Q: The starting design is a 67-residue minibinder against peptide methionine sulfoxide reductase MsrB.

Target: MTDPAPTLRSASGFDLTPPDDREREALEADLSPEEKRVLLAHGTEAPFCGVLLGEKRAGVFCCRECGLPLFRAGTKFESGTGWPSFTQPVDEAHVTAITDRSYGMVRTETQCARCGSHQGHVFPDGPPPTGLRYCINSVALTFVPEGEALPDPLGRGDGTA

Starting binder: PKSEVERLYERAMRIIREHRIGSVKPEHLENLMRRYREGEISELLMKYFLEPVLIYLYEELERRAQQ

Backbone model:
Amino acid sequence: MTDPAPTLRSASGFDLTPPDDREREALEADLSPEEKRVLLAHGTEAPFCGVLLGEKRAGVFCCRECGLPLFRAGTKFESGTGWPSFTQPVDEAHVTAITDRSYGMVRTETQCARCGSHQGHVFPDGPPPTGLRYCINSVALTFVPEGEALPDPLGRGDGTA
Amino acid sequence: PKSEVERLYERAMRIIREHRIGSVKPEHLENLMRRYREGEISELLMKYFLEPVLIYLYEELERRAQQ
Repeated sequence: MTDPAPTLRSASGFDLTPPDDREREALEADLSPEEKRVLLAHGTEAPFCGVLLGEKRAGVFCCRECGLPLFRAGTKFESGTGWPSFTQPVDEAHVTAITDRSYGMVRTETQCARCGSHQGHVFPDGPPPTGLRYCINSVALTFVPEGEALPDPLGRGDGTA
Repeated sequence: PKSEVERLYERAMRIIREHRIGSVKPEHLENLMRRYREGEISELLMKYFLEPVLIYLYEELERRAQQ
């Protein structure tokens, strides 16, 4: 009889252990000022300007900061709203939901579950099958074409898209 | 009385034009508002589009005030 699986590993097999302080410093040092504004300071990128808005290739959208896979291209859809939109994450455990009350509005923030970086928001106005729209900043993601190596800045042995 | 969508739209357009925010094209908002008025876009989607646009605009004004 084997020990139970680690509690910090997702059903998809990814290590969700948060980066420690040294790892976090290294990840943050690799970010541009705009990436820091969005990922670390909860900023919103301008609508219709993100480079991933029109990305249609098969593959995976990973957290720009820590490399965790967050969204699969097959769930991306054209919402007309000027930000990349997805119907669901690759794994529900890879994102967290936080109530956001900024500017007198109530929204549900989406964060990377591993590093806590700000990704965007989720809305209940999406299409089938989920009825959800994950509205995500392009600068918060790295696109990895199908079959290519996933980013692995934490040395966790992640794999291929 | 103005709807929430109309109030959000007017506020966004005012900020864009008065502060000359070049990173947001008013034509995009005008097109979506037209489609909303024609019944092609739901009130809920318009609200959830306009709210993050306003957040972006407020963030841009805050950044400019810090320079």

How does it sit on the target?

A: All structures and outcomes here are computed, with nothing measured in a laboratory. The binder lies mostly against target loops, using its third helix. That helix runs from Leu44 and Leu45, beside target Asp125, past target Trp83 and Met105, to Glu59 and Arg63, beside target Arg37. Outside this helix, binder Val24 and His28 touch target Pro47 and Phe48, respectively.

Q: What does mutating the binder's tyrosine 48 to phenylalanine do?

A: Tyr48, on the third helix, rests against target Phe123, Pro124 and Asp125. The mutation is predicted to be neutral. The new ring keeps those partners, suggesting that the hydroxyl adds little, although binder Tyr56 loses touch with target Pro47. The starting design remains the current lead.

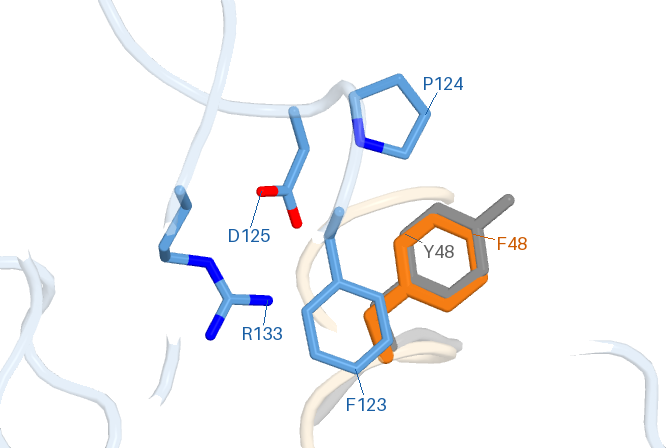
Tyrosine 48 to phenylalanine, with the old side chain gray, the new one orange, and target Phe123, Pro124, Asp125 and Arg133 blue. In every panel, a dashed line is a polar contact in that particular model; the description keeps to bonds found in a majority of the models.

Q: What about tyrosine 48 to leucine with glutamate 51 to lysine?

A: This changes the same ring along with Glu51, which touches target Met105 a turn away. Predicted affinity decreases sharply. No reliable binding pose emerges, so contacts cannot explain the loss, and either mutation could be responsible.

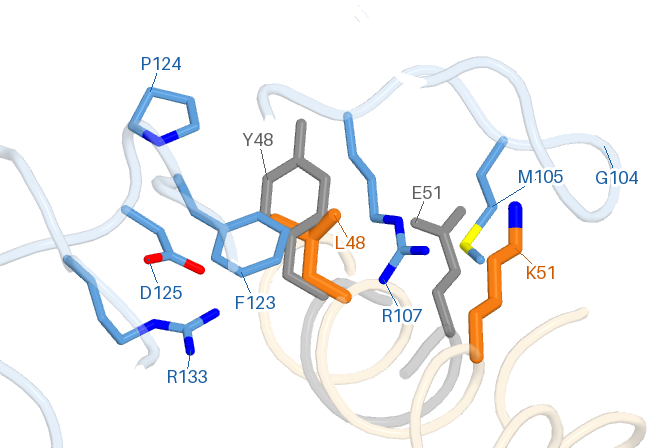
Tyrosine 48 to leucine and glutamate 51 to lysine, with target Met105, Arg107, Phe123 and Asp125.

Q: And leucine 54 to phenylalanine with tyrosine 56 to phenylalanine?

A: Both sit on the third helix, Leu54 against target Met105 and Tyr56 along the target loop from Thr44 to Pro47. The pair is predicted to be strongly deleterious. The binder's placement becomes uncertain. Added bulk at 54 or the missing hydroxyl at 56 might be the cause, but this variant cannot separate them.

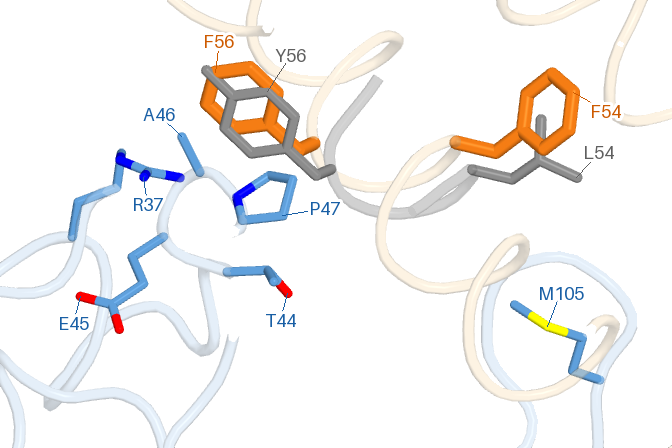
Leucine 54 to phenylalanine and tyrosine 56 to phenylalanine, with target Thr44, Glu45, Ala46, Pro47 and Met105.

Q: How does tyrosine 48 to arginine fare alone?

A: A flexible, positively charged side chain replaces the ring beside target Phe123, Pro124 and Asp125. This is predicted to destabilize the complex. Arginine could in principle pair with Asp125, but there is no dependable pose to inspect. Since phenylalanine is tolerated, the site may prefer a flat ring.

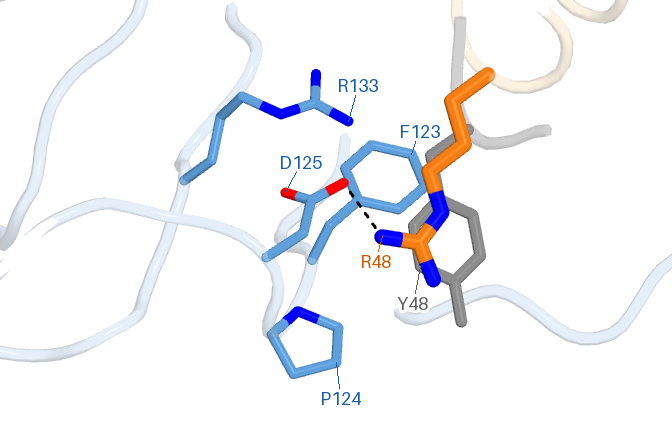
Tyrosine 48 to arginine, with target Phe123, Pro124, Asp125 and Arg133.

Q: What happens with phenylalanine 49 to glutamine plus proline 52 to tyrosine?

A: These third-helix residues both touch target Trp83, and Phe49 also meets target Phe48 and Thr81. Predicted affinity is essentially unchanged, so the variant is not kept. Gln49 retains only Thr81, hydrogen bonding to its backbone. Tyr52 reaches target Thr44, Trp83, Arg107, Phe123 and Cys135 and hydrogen bonds to His121. A gain at 52 may be offsetting a loss at 49.

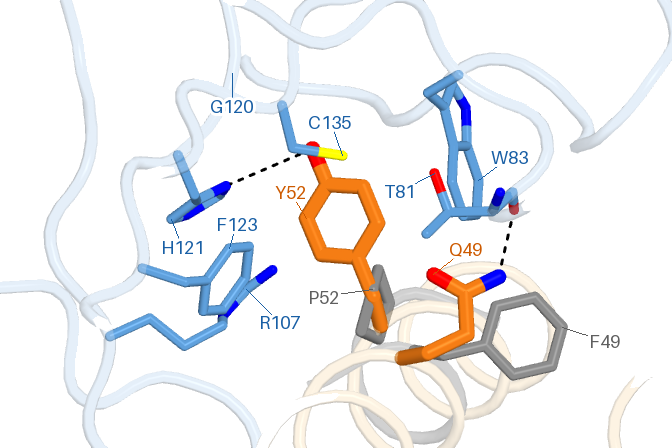
Phenylalanine 49 to glutamine and proline 52 to tyrosine, with target Thr81, Trp83, His121 and Phe123.

Q: What about phenylalanine 49 to tyrosine with leucine 54 to arginine?

A: Phe49 sits among target Phe48, Thr81 and Trp83, while Leu54 meets target Met105. Together the mutations are predicted to destabilize the complex greatly, and the pose is unresolved. Both put polar groups into largely nonpolar contacts, a possible cost that cannot be assigned to either alone.

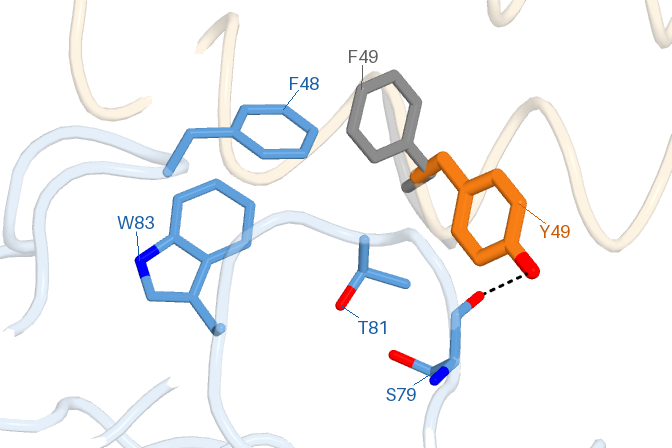
Phenylalanine 49 to tyrosine, with target Phe48, Ser79, Thr81 and Trp83.

Q: And serine 23 to tyrosine?

A: Ser23 lies in a binder loop and only grazes target Ala46, Pro47 and Cys49. The mutation is predicted to be deleterious. There may be too little room for a large ring, though the modelled placement is too uncertain to tell. The starting design is still the current lead.

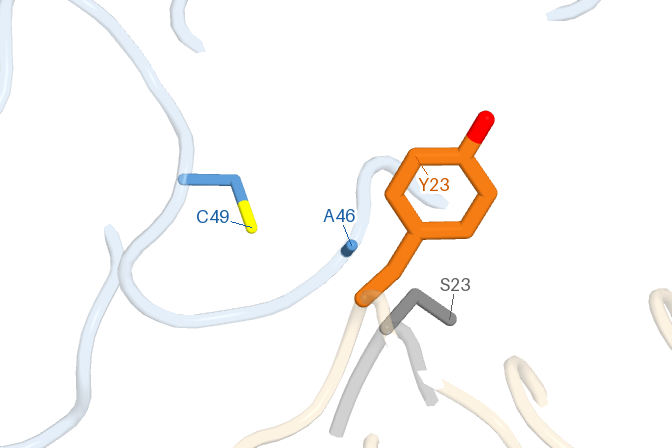
Serine 23 to tyrosine, with target Ala46 and Cys49.

Q: What does glutamate 59 to glutamine do?

A: Late in the third helix, Glu59 forms a salt bridge with target Arg37, touches Gly43 and Thr44, and hydrogen bonds to the Thr44 backbone. Predicted affinity increases, and this variant becomes the current lead. Gln59 keeps the backbone bond and hydrogen bonds to Arg37, while binder Leu45 gains contact with target Thr81. An amide both donates and accepts hydrogen bonds and is easier to bury than a charge, which may suit this loop.

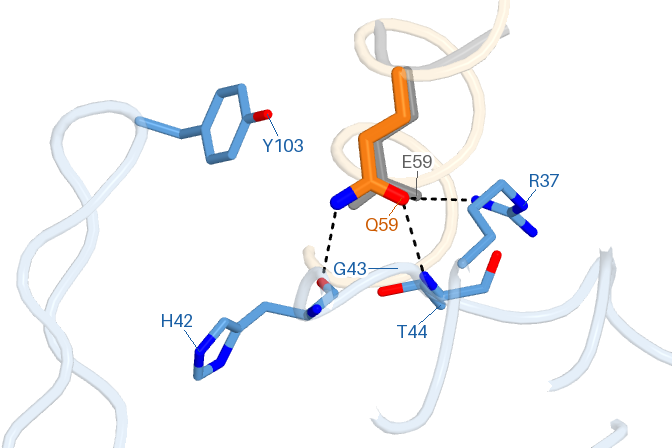
Glutamate 59 to glutamine, with target Arg37, His42, Gly43, Thr44 and Tyr103.

Q: On that background, what about proline 52 to methionine?

A: Pro52 touches only target Trp83. The mutation is predicted to be strongly beneficial and joins Gln59 in the current lead. Met52 keeps Trp83 and extends to target Arg107 and Phe123, and binder Leu45 picks up contact with target Asp125. The longer nonpolar chain probably fills space that proline leaves empty. Removing proline may also steady the helix.

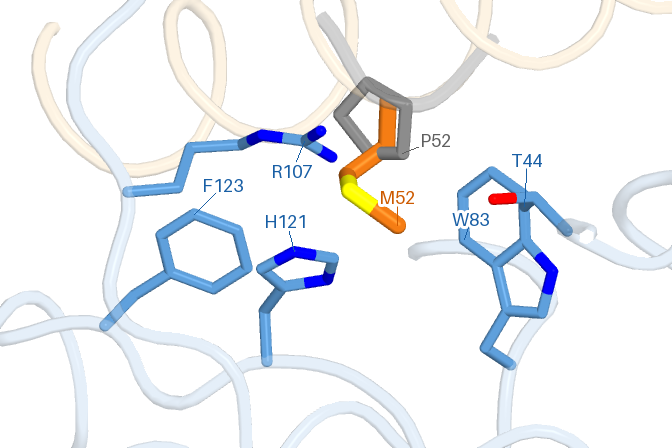
Proline 52 to methionine, with target Trp83, Arg107, His121 and Phe123.

Q: How does glutamate 51 to arginine compare?

A: Glu51 lies against target Met105. With its charge reversed, predicted affinity decreases. Arg51 still touches Met105, as binder Tyr48 now does too, so the contacts offer no clear explanation. A positive charge may be unwelcome here, which would also fit the earlier variant containing Lys51.

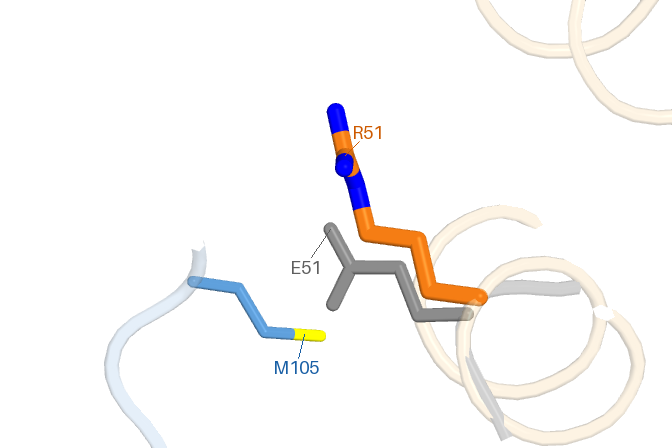
Glutamate 51 to arginine, with target Met105.

Q: And phenylalanine 49 to isoleucine?

A: The Phe49 ring contacts target Phe48, Thr81 and Trp83. Replacing it is predicted to destabilize the complex severely. Ile49 reaches only Thr81, while binder Leu44 loses target Asp125 and binder Leu45 loses Thr81. Hydrophobicity alone seems insufficient without the reach to meet the target's aromatic rings. Gln49 loses those rings too, but may be compensated by its accompanying Tyr52.

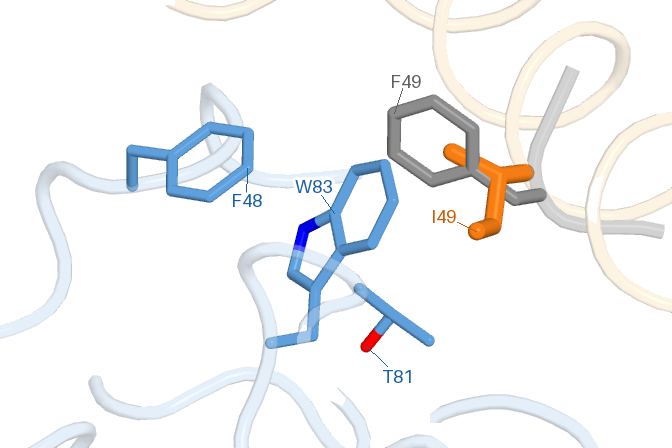
Phenylalanine 49 to isoleucine, with target Phe48, Thr81 and Trp83.

Q: What follows from tyrosine 58 to methionine?

A: Tyr58, on the third helix, leans on target Tyr103. Predicted affinity stays about level, and the current lead keeps its tyrosine. Met58 makes the same contact, so an aromatic ring appears dispensable here.

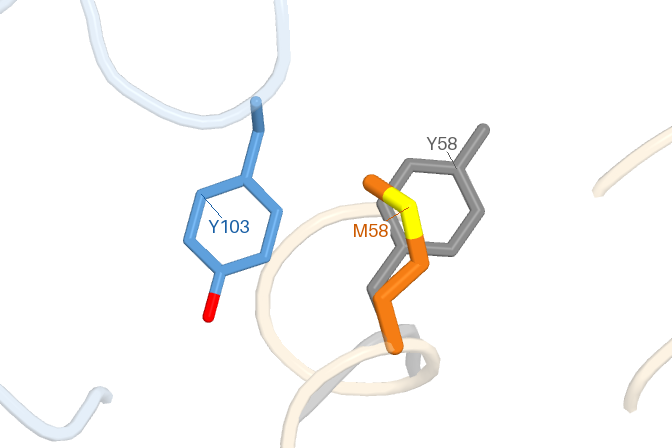
Tyrosine 58 to methionine, with target Tyr103.

Q: What about leucine 32 to tyrosine with methionine 46 to leucine?

A: Leu32, on the second helix, brushes target Phe48, Gly80 and Thr81, and Met46, on the third, has no consistent target partner. The pair is predicted to be neutral and is not carried forward. Tyr32 touches Gly80 and hydrogen bonds to the backbone of target Ser79, Leu46 still lacks a steady partner, and binder Leu45 loses Thr81. The gains and losses may simply cancel.

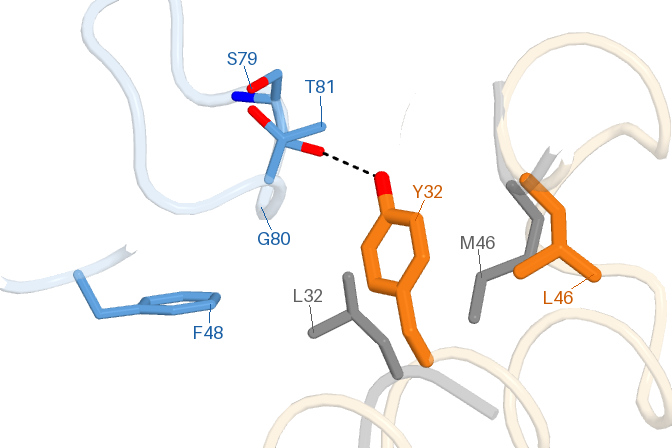
Leucine 32 to tyrosine and methionine 46 to leucine, with target Phe48, Ser79, Gly80 and Thr81.

Q: And leucine 45 to arginine with tyrosine 48 to arginine?

A: Leu45 touches target Thr81 and Asp125, next to where Tyr48 covers target Phe123, Pro124 and Asp125. Predicted affinity decreases steeply. Polar contacts do form: Arg45 hydrogen bonds to the backbones of target Ser79 and Asp125, Arg48 makes a salt bridge with Asp125, and binder Gln59 bonds to target Tyr103. However, both arginines approach target Arg133, and binder Leu44, Met52 and Ile55 lose target Asp125, Phe123 and Arg107, respectively. Repulsion and lost packing plausibly outweigh the new bonds.

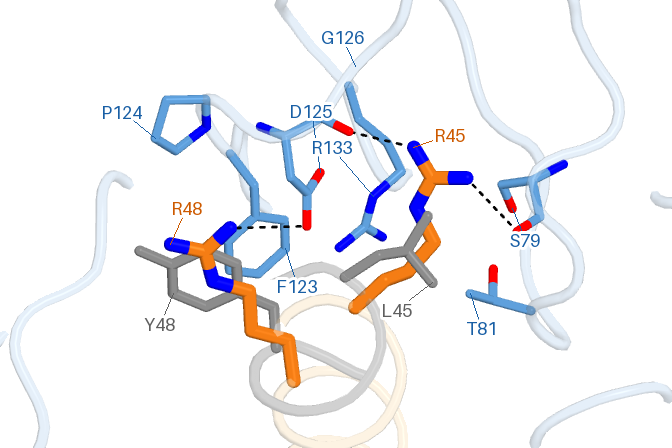
Leucine 45 to arginine and tyrosine 48 to arginine, with target Ser79, Phe123, Asp125 and Arg133.

Q: How about tyrosine 48 to isoleucine with methionine 52 to tyrosine?

A: Tyr48 spans target Phe123 to Asp125, and Met52 meets target Trp83, Arg107 and Phe123. This variant is predicted to be highly deleterious. Ile48 keeps only Phe123. Tyr52 gives up Arg107 but adds target Thr44, Cys135 and a hydrogen bond to His121. Reduced coverage at 48 is a plausible cause, though tyrosine may also fit less well than methionine at 52.

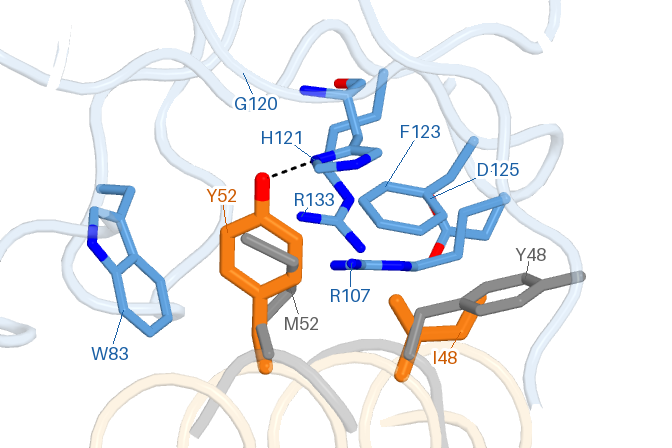
Tyrosine 48 to isoleucine and methionine 52 to tyrosine, with target Trp83, His121, Phe123 and Asp125.

Q: What about tyrosine 48 to histidine with isoleucine 55 to valine?

A: Tyr48 has those same partners, and Ile55, two turns along, touches target Tyr103, Met105 and Arg107. The pair is predicted to stabilize the complex, and both mutations enter the current lead. His48 preserves the ring's contacts and adds a hydrogen bond to target Asp125. Val55 keeps Tyr103 and Met105, and binder Gln59 gains a hydrogen bond to Tyr103. A ring that also bonds to Asp125 could explain the gain, but neither mutation is tested alone.

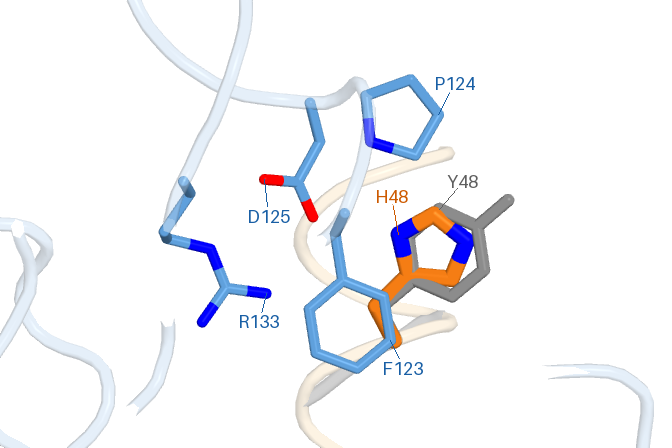
Tyrosine 48 to histidine, with target Phe123, Pro124, Asp125 and Arg133.

Q: And leucine 45 to asparagine?

A: In the current lead, Leu45 lies against target Thr81, Asp125 and Arg133. Predicted affinity decreases. Asn45 hydrogen bonds to the Asp125 backbone but loses the other partners, and binder His48 slips off target Pro124. Leucine's nonpolar packing seems to be worth more than that bond.

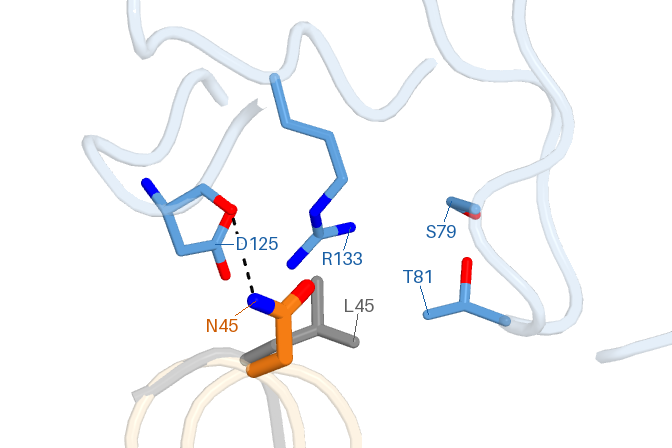
Leucine 45 to asparagine, with target Ser79, Thr81, Asp125 and Arg133.

Q: Which design comes out best overall?

A: It is the one combining glutamate 59 to glutamine, proline 52 to methionine, tyrosine 48 to histidine and isoleucine 55 to valine. Its predicted affinity is far above that of the starting design, and its interface is modelled with confidence.

Final binder: PKSEVERLYERAMRIIREHRIGSVKPEHLENLMRRYREGEISELLMKHFLEMVLVYLYQELERRAQQ

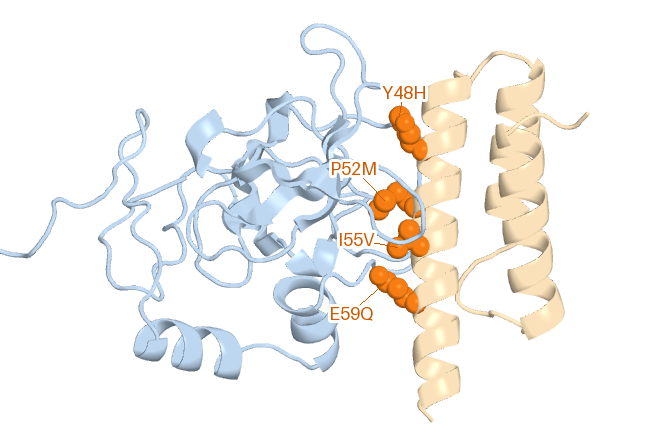
The whole final complex, with the target pale blue, the binder pale orange, and side chains that differ from the start as orange spheres.

Q: What does this target want from a binder?

A: The predictions favor a helix with a nonpolar center against target Trp83. Phenylalanine at binder position 49 also reaches target Phe48, and methionine at 52, the largest predicted gain, extends to target Phe123. At binder position 48 they favor a flat ring: tyrosine, phenylalanine or, at least alongside Val55, a histidine that bonds to target Asp125.

Toward the ends of the helix, they favor leucine at 45 and glutamine over glutamate at 59. In the final model, that glutamine bonds to target Tyr103 and the backbones of target His42 and Thr44. Binder Val55 covers target Tyr103 and Met105, binder Tyr56 lines the target loop from Thr44 to Pro47, and position 58 accepts tyrosine or methionine.

The predictions argue against arginine at binder positions 48 and 51, isoleucine at 49, asparagine at 45 and tyrosine at 23. Positive charge near target Asp125 looks risky because target Arg133 lies close by, and a new hydrogen bond is not expected to help much when it costs existing packing.